Shaping a nanobody against a RelE/StbE family toxin

A surface that mixes small hydrocarbon side chains, charged lysines and the edge of a β-strand poses a chemical problem. A binder has to cover nonpolar atoms without leaving gaps or crowding them, while compensating any polar group that it separates from water. Here that surface belongs to an addiction module toxin of the RelE/StbE family from Coriobacteriales, and the binder is a nanobody. All the structures and binding effects described here are computed predictions rather than measurements.

The target sequence is: MFEIKVEAQFKVDYKRTMRMHPQLKSEFKAAVAELVAHGSLPAEYGAHELSNPGGNYNGHIDFHLSDGLVDVVVLYLPHKTNPMIRLVRMGTHQELFQGPLG

The starting nanobody is: EVQLVESGGGVVQPGGSLRLSCAASGFTVSTAYTYWYRQAAGIERELIASIIVPDFSKYVDSVKGRFTISRDNSENTMYLQMNSLRAEDTGLYYCAKGDLEIRSDGRLVIPPEYWGQGTLVTVSS

Backbone model:
């Protein structure tokens, strides 16, 4: 079992994202359950580590929530030694990497 | 409206078996966070089994190998099969549905939010 902590900005991201895309809430809940239970996601989530040395999110893991119309990225950071995961950001690719949130 | 109704409790001898049912409405059990708790007299409710991911069950050590949690999607019902029952298994058994909660301190938790009324299991010779 893993402890999950969220960053302050993630709280804001989550509230915005679920208000704008409430249909993604069940998929997010499923992903969270996998993280709590296993500390990782099954392969079908396509989670992968971001590798950009010196970049803002280097070493973070991303995965996607999608209903076929909108694609939302979730960024998380596993703790190096403890069974703990930090949820860092949530939003569309534009919101996280290309826009004013980012 | 989320509702949970337990049934199947009763009196059984030590070493016996019971199957508890939890009929759910207002949500789909196969995609939900689902729990079994029990409460002996004078003690806080104890989580004994859970399914929060598909096809993966967790148990408290005192029931491992004796109890099995399962779900039937066609009946929207959760079950607890209890084998090799002991006197210390006596208590009220509750099914519960969890939901995500982000606490003010930043912890993300999945507490039980909705409970059934409970079904009494008595293990007695």

Residues are numbered sequentially along each chain, not by an antibody scheme. In the starting model, the binder's CDR1 and CDR2 loops lie against a target helix that includes Phe28 through His38. CDR3 touches the same helix and reaches the target strand carrying Ile4 and Val6. Each variant is made from the running best, initially the starting design, and compared with it. Substitutions are always in the binder.

The first variant carries Ile52→Leu in CDR2, where isoleucine rests against target Ala33 and Val36. The two designs are about level by the score, so isoleucine stays. Leucine keeps only the Val36 contact, which suggests that a similarly sized aliphatic side chain can serve without reproducing the exact fit.

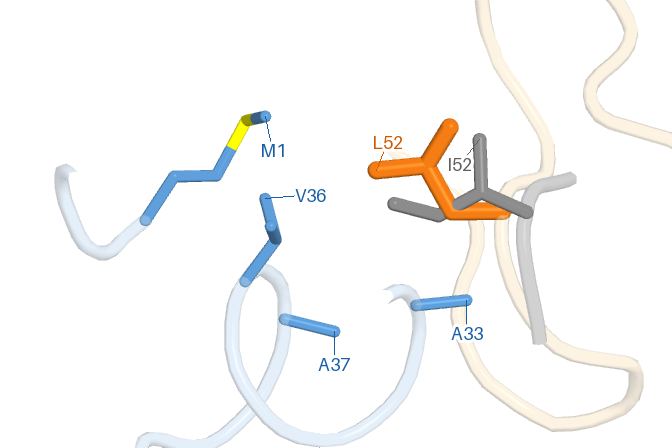
Ile52→Leu is shown with the old side chain in gray, the new one in orange, and target Met1, Ala33, Val36 and Ala37 in blue. The close-ups each come from a single predicted structure, whose polar contacts are dashed; the text counts only contacts that most of the models share.

Next comes Tyr33→Glu + Ser104→Trp + Leu108→Trp. In CDR1, Tyr33 touches target Lys29 and Ala33 and hydrogen-bonds to the Lys29 backbone. In CDR3, the Ser104 backbone bonds to target Lys11, while Leu108 pairs its backbone with target Ile4 and nestles among Ile4, Val6 and Val32. The variant is far inferior by the score and is dropped. No reliable binding arrangement emerges. The added charge or either bulky ring could be responsible.

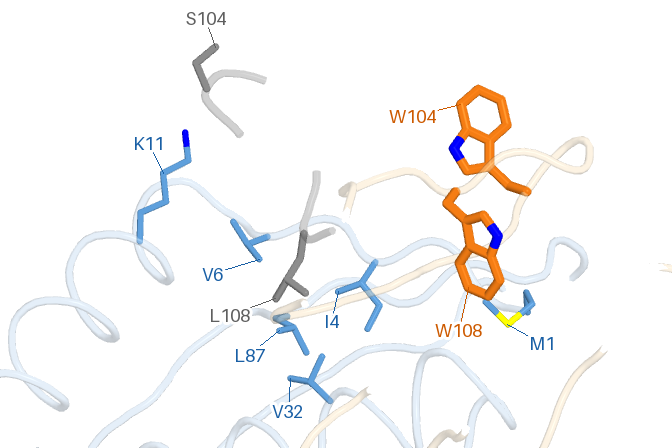
Ser104→Trp + Leu108→Trp are overlaid on the earlier pose near target Ile4, Val6, Lys11 and Val32.

Leu100→Asp changes a CDR3 residue that lies against target Phe28, Lys29 and Val32. By the score it is far inferior, and leucine is retained. The binder can no longer be placed with confidence. A nearby lysine might seem to invite an acid, but leucine probably uses that lysine's hydrocarbon stem as part of a nonpolar patch, where burying a carboxylate is costly.

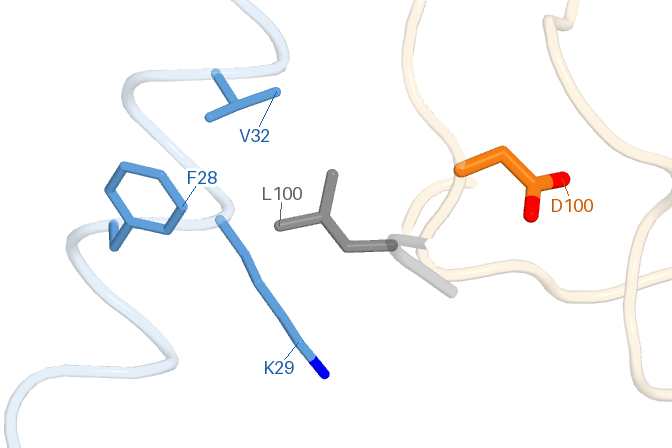
Leu100→Asp is overlaid on the earlier pose beside target Phe28, Lys29 and Val32.

Val53→Ala + Lys58→Leu alters two CDR2 residues. The valine contacts target Ala33, Glu34 and Ala37, and the lysine contacts target Met1. The score is essentially unchanged, and neither substitution is kept. Ala53 reaches only target Ala33, while Leu58 still meets Met1. Both positions appear tolerant, although opposing effects could be cancelling.

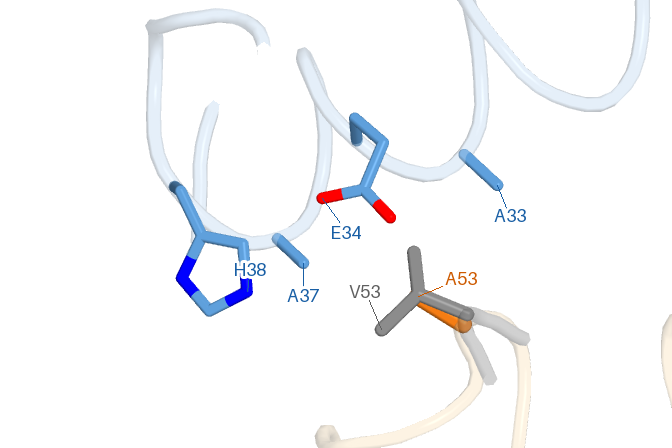
Val53→Ala appears with target Ala33, Glu34, Ala37 and His38.

Tyr33→Gln + Gly106→Asn replaces the ring lying on target Lys29 and Ala33, along with a CDR3 glycine whose backbone bonds to that of target Val6. This pair is superior by the score and becomes the running best. Gln33 touches only target Ala33, whereas Asn106 keeps the backbone bond and adds a hydrogen bond to target Lys11. Elsewhere, binder Asp55 bonds to target His38, binder Phe56 meets target Met1, and binder Lys97 approaches the like charge of target Lys29. The new bond to Lys11 is a plausible source of the gain, but neither substitution is tested alone.

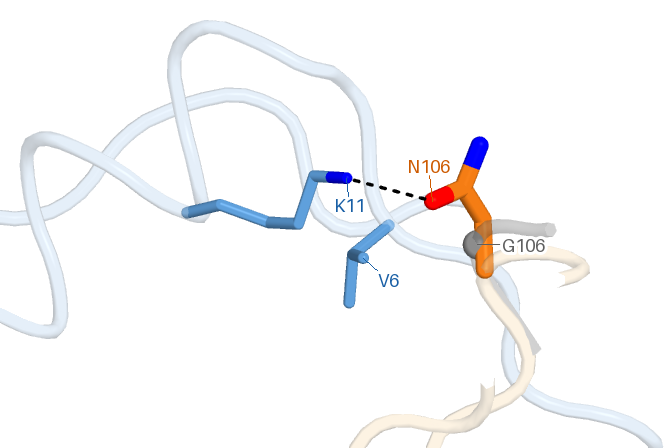
Gly106→Asn is drawn beside target Val6 and Lys11.

Phe56→Tyr adds a hydroxyl to a CDR2 ring that currently touches target Met1 and Ala37. The variant scores about the same and is not adopted. Tyrosine only grazes Met1, binder Ile52 loses target Ala33, and binder Ile110 loses target Lys29. These contacts may individually count for little.

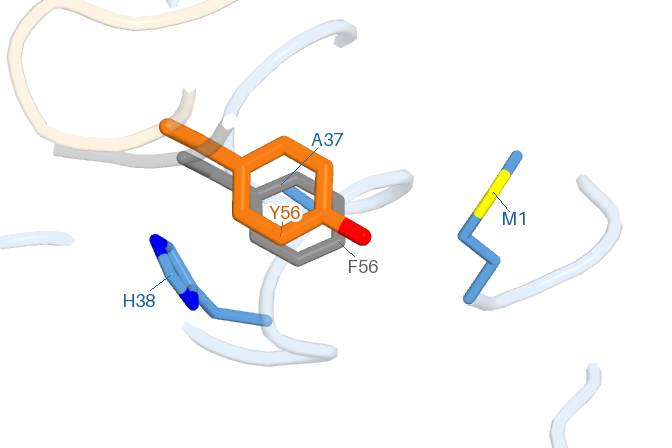
Phe56→Tyr is shown near target Met1, Ala37 and His38.

Lys58→Glu + Arg107→Ser + Ile110→Leu spans CDR2 and CDR3. Lys58 touches target Met1, Arg107 lies along target Glu3 and Lys5, and Ile110 meets target Lys29, Val32 and Ala33. By the score the combination is superior, and all three substitutions are carried forward. Glu58 still touches Met1, Ser107 hydrogen-bonds to Lys5, and Leu110 keeps Val32 and Ala33. Binder Asp105 also gains a salt bridge with target Lys5. Reducing positive charge may suit this lysine-bearing site, though the individual contributions cannot be separated.

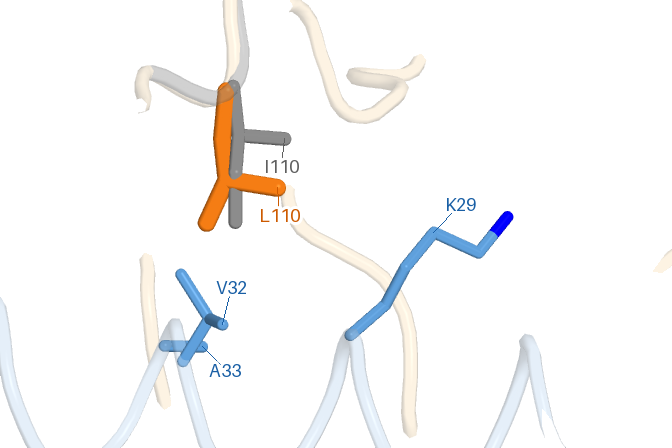
Ile110→Leu appears with target Lys29, Val32 and Ala33.

Lys97→Leu + Ser107→Gln + Leu108→Gln changes the lysine near target Lys29, the serine bonded to target Lys5, and the leucine now contacting target Ile4, Val6, Phe28 and Val32. The result, far inferior by the score, is set aside. Its bound position is uncertain. A polar amide in the hydrophobic space around position 108 could outweigh any relief of charge repulsion, but the other substitutions may also contribute.

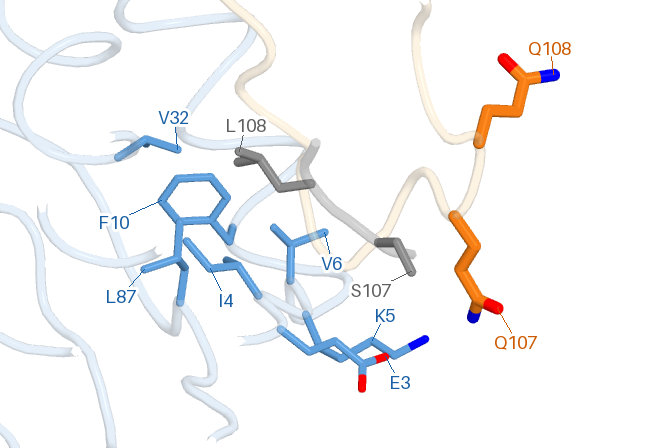
Ser107→Gln + Leu108→Gln are overlaid on the earlier pose near target Glu3, Ile4, Lys5, Val6 and Val32.

Leu100→Glu puts a longer acid in place of the leucine touching target Phe28 and Lys29. It is far inferior by the score, so leucine remains. As with aspartate, the model finds no dependable complex. Two separate single substitutions now suggest that this patch favors nonpolar cover over a negative charge.

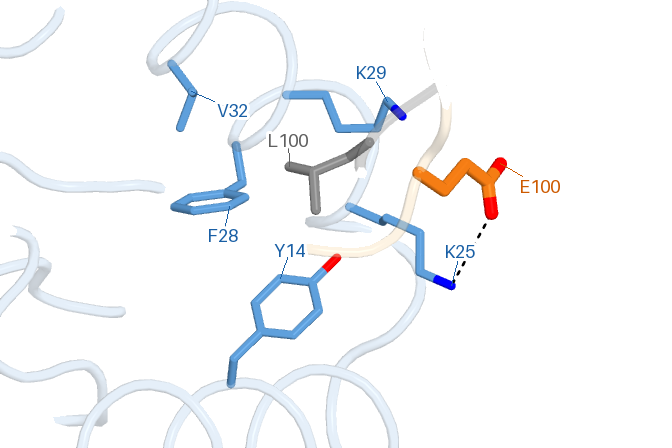
Leu100→Glu is drawn with target Tyr14, Lys25, Phe28, Lys29 and Val32.

Ile52→Pro replaces a side chain that at this stage rests on target Ala33. The score rates the variant far inferior, and it is discarded. Proline hardly reaches Ala33, and binder Asp55, Phe56 and Ile102 lose their respective contacts with target His38, Met1 and Tyr14. Because proline restricts the backbone and lacks an amide hydrogen, it may distort CDR2 and disturb how the whole binder sits.

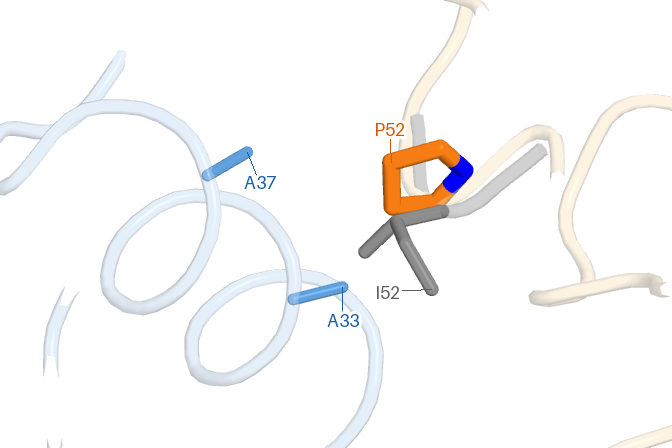
Ile52→Pro is shown beside target Ala33 and Ala37.

Gln33→Phe changes the CDR1 residue whose only partner is target Ala33. Phenylalanine is superior by the score and joins the running best. Its ring covers target Lys29 as well as Ala33, while binder Ile52 regains target Val36 and binder Leu100 regains target Val32. Binder Lys97 is no longer close to Lys29, although Asp55 loses target His38 and Phe56 loses target Met1. This substitution stands alone and so earns the credit, probably through more continuous nonpolar packing along the helix.

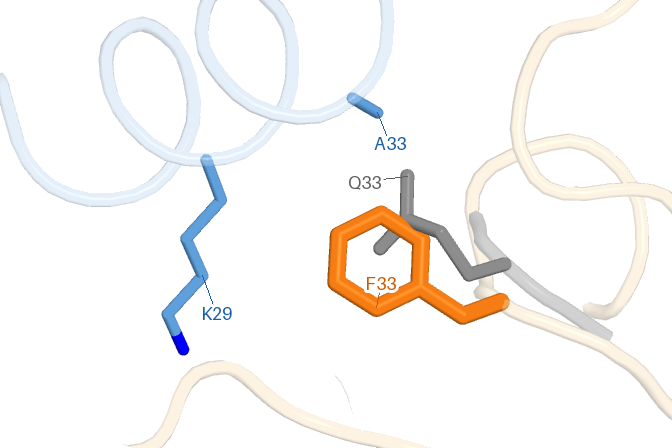
Gln33→Phe appears with target Lys29 and Ala33.

Phe33→Ile + Asn106→Met exchanges that ring on target Lys29 and Ala33, together with the asparagine bonded to target Val6 and Lys11. This variant is far inferior by the score and is not kept. The binder shifts, leaving Ile33 without a stable target contact. Met106 touches target Val6, Phe10, Lys11 and Tyr14 but makes neither hydrogen bond. Despite some gains elsewhere, binder Ile52 loses target Ala33 and Val36, and Leu100 loses target Phe28. The new contacts apparently cannot repay those displaced.

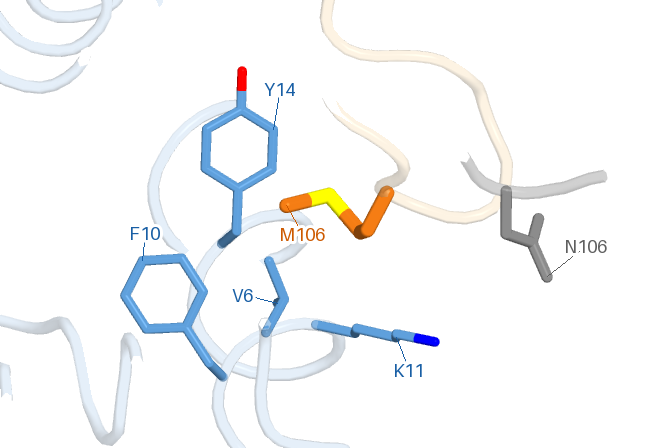
Asn106→Met is shown near target Val6, Phe10, Lys11 and Tyr14, with the old binder overlaid on the new pose.

In Ser50→Gly + Val53→Tyr + Asn106→Asp, the CDR2 serine has no consistent target partner, the valine touches target Ala33, Glu34 and Ala37, and the asparagine bonds to target Val6 and Lys11. By the score the trio is far inferior, leaving the running best unchanged. Asp106 keeps the backbone bond and forms a salt bridge with Lys11, and binder Asp105 forms another with target Lys5. However, Tyr53 moves to target Ala30, and contacts with target Val32, Val36 and Ala37 are lost at other binder positions. The larger ring, or flexibility from the still noncontacting Gly50, may unsettle the helix packing more than salt bridges can offset.

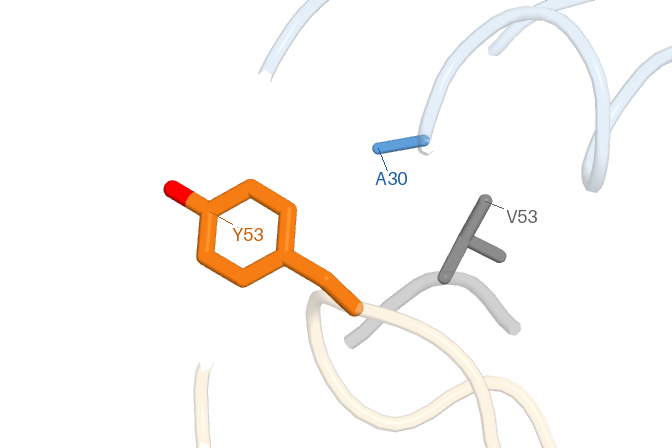
Val53→Tyr is shown by target Ala30, with the old binder overlaid on the new pose.

Leu108→Ile moves the branch point of the side chain lying among target Ile4, Val6 and Val32. The outcome is a near tie by the score, and leucine stays. Isoleucine preserves the backbone bond and both strand contacts but misses Val32, while binder Ser107 touches target Lys5 without its hydrogen bond. Conserving size and hydrophobicity seems sufficient here.

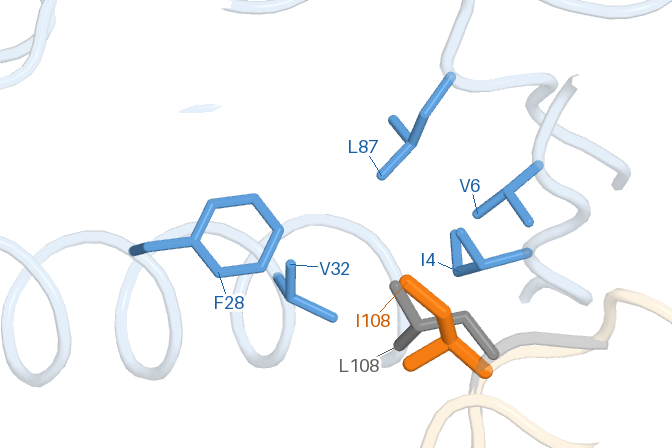
Leu108→Ile is drawn with target Ile4, Val6, Phe28, Val32 and Leu87.

Phe33→Glu + Asn106→Val + Leu108→Tyr alters the ring on target Lys29 and Ala33, the amide bonded to target Lys11, and the leucine against target Ile4, Val6 and Val32. It proves far inferior by the score and is dropped. With no trustworthy complex to inspect, a charge on the helix, a lost hydrogen bond and crowding at the strand all remain possible causes.

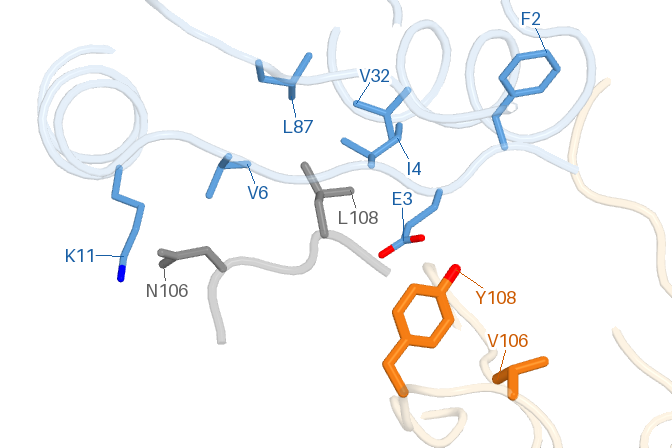
Asn106→Val + Leu108→Tyr are overlaid on the earlier pose near target Ile4, Val6, Lys11 and Val32.

Leu108→Trp + Leu110→Ile changes two CDR3 leucines, the first touching target Ile4, Val6 and Val32 and the second now touching only target Ala33. The pair is far inferior by the score, so both leucines remain. Trp108 keeps the backbone bond and reaches target Ile4, Val6, Phe10, Tyr14, Phe28 and Leu87. Ile110 still meets Ala33, which binder Ile52 loses. The contacts alone do not explain so large a decline. Since earlier running bests contain Ile110, strain from the bulky tryptophan is the likelier cause.

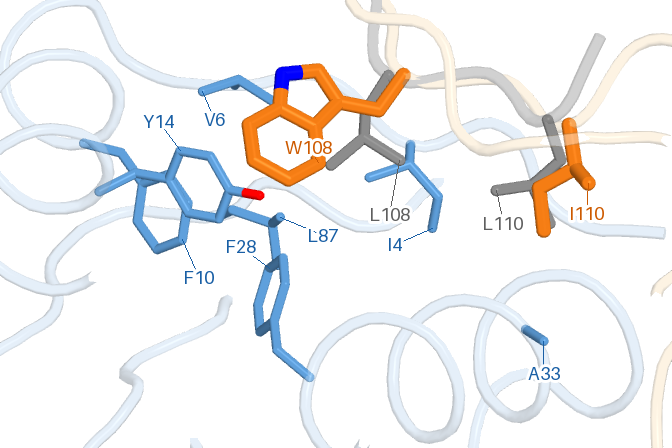
Leu108→Trp + Leu110→Ile appear with target Ile4, Val6, Phe10, Tyr14, Phe28, Ala33 and Leu87.

Phe56→Met + Leu108→Phe replaces the ring now resting on target Ala37 and His38 and the leucine beside target Ile4, Val6 and Val32. By the score this variant is far inferior, and it is set aside. Its placement on the target is unresolved. Every variant with an aromatic residue at 108 has fared poorly, which suggests a limit on size or shape, although each carries other substitutions too.

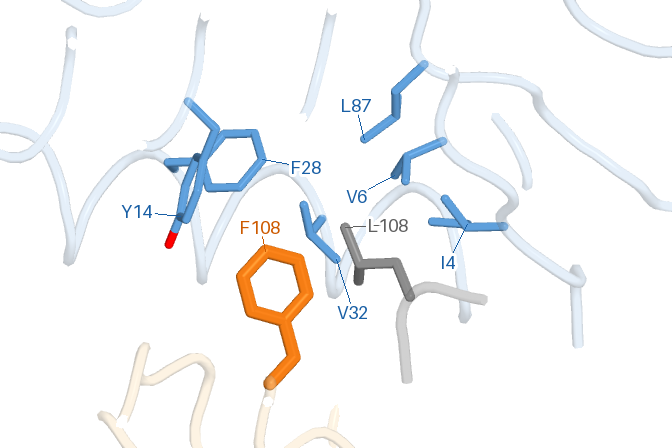
Leu108→Phe is overlaid on the earlier pose among target Ile4, Val6, Tyr14, Phe28, Val32 and Leu87.

Phe56→Trp enlarges the ring against target Ala37 and His38. The score barely moves, and phenylalanine is retained. Tryptophan keeps only His38, and binder Ser107 trades its hydrogen bond to target Lys5 for simple contact. Together with the tyrosine result, this suggests that position 56 has room for different aromatic rings.

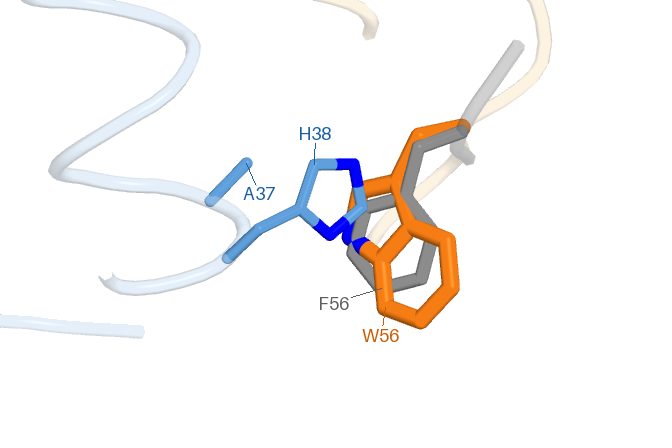
Phe56→Trp is shown beside target Ala37 and His38.

Ile52→Tyr introduces a ring where isoleucine contacts target Ala33 and Val36. The variant is far inferior by the score, and isoleucine stays. Tyrosine keeps Val36 but swaps Ala33 for target Met1, and binder Val53 loses target Ala37. Binder Phe56, Leu108 and Leu110 gain contacts, yet the ring probably prevents CDR2 from settling closely on the helix.

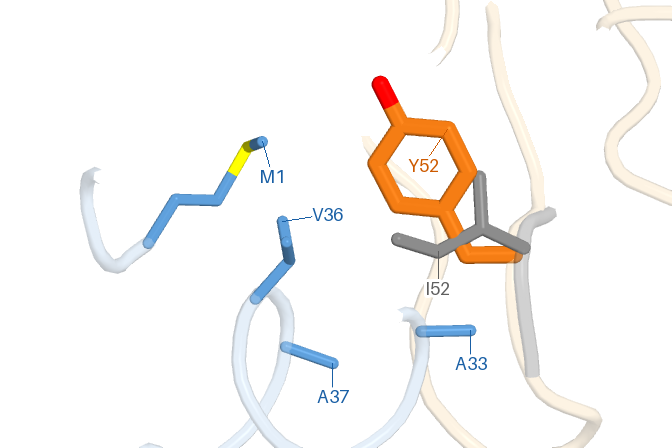
Ile52→Tyr is drawn with target Met1, Ala33, Val36 and Ala37.

The overall best design carries Tyr33→Phe + Lys58→Glu + Gly106→Asn + Arg107→Ser + Ile110→Leu, with position 33 passing through glutamine on the way. It is far superior to the start by the score, and its interface is predicted with confidence.

Its sequence is: EVQLVESGGGVVQPGGSLRLSCAASGFTVSTAFTYWYRQAAGIERELIASIIVPDFSEYVDSVKGRFTISRDNSENTMYLQMNSLRAEDTGLYYCAKGDLEIRSDNSLVLPPEYWGQGTLVTVSS

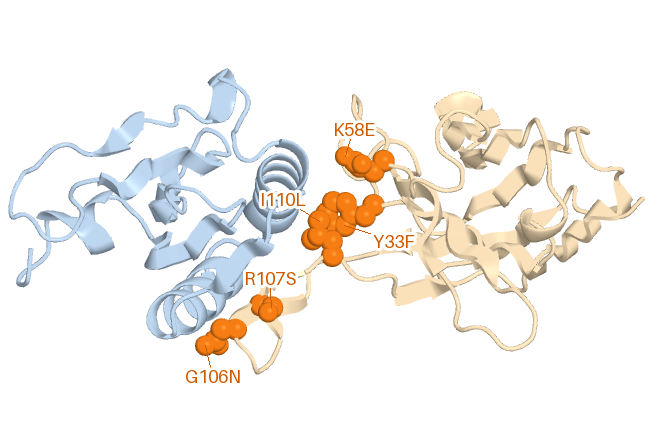
The whole final complex shows the target in pale blue and the binder in pale orange, with side chains that differ from the start as orange spheres.

Against this target, the predictions favor closely fitted nonpolar cover along the helix. Binder Phe33 lies over target Lys29 and Ala33, Leu100 covers target Phe28, Lys29 and Val32, and a medium aliphatic residue at 52 meets target Val36. Binder Asp99 supplies a salt bridge to Lys29, though no variant tests it. Binder position 56 accepts several aromatic rings, 53 appears content with a small side chain, and 58 seems permissive.

Along the strand, the predictions favor backbone pairing from binder positions 106 and 108 to target Val6 and Ile4, with leucine or isoleucine at 108. Small polar side chains, Asn106 and Ser107, offer hydrogen bonds to target Lys11 and Lys5, and reduced positive charge may help, although these preferences rest on combined substitutions. The predictions argue against acids at 100 and proline or tyrosine at 52, and less directly against aromatic or polar residues at 108 and glutamate or isoleucine at 33. Extra contacts and salt bridges are expected to help only when the fit to both helix and strand is preserved.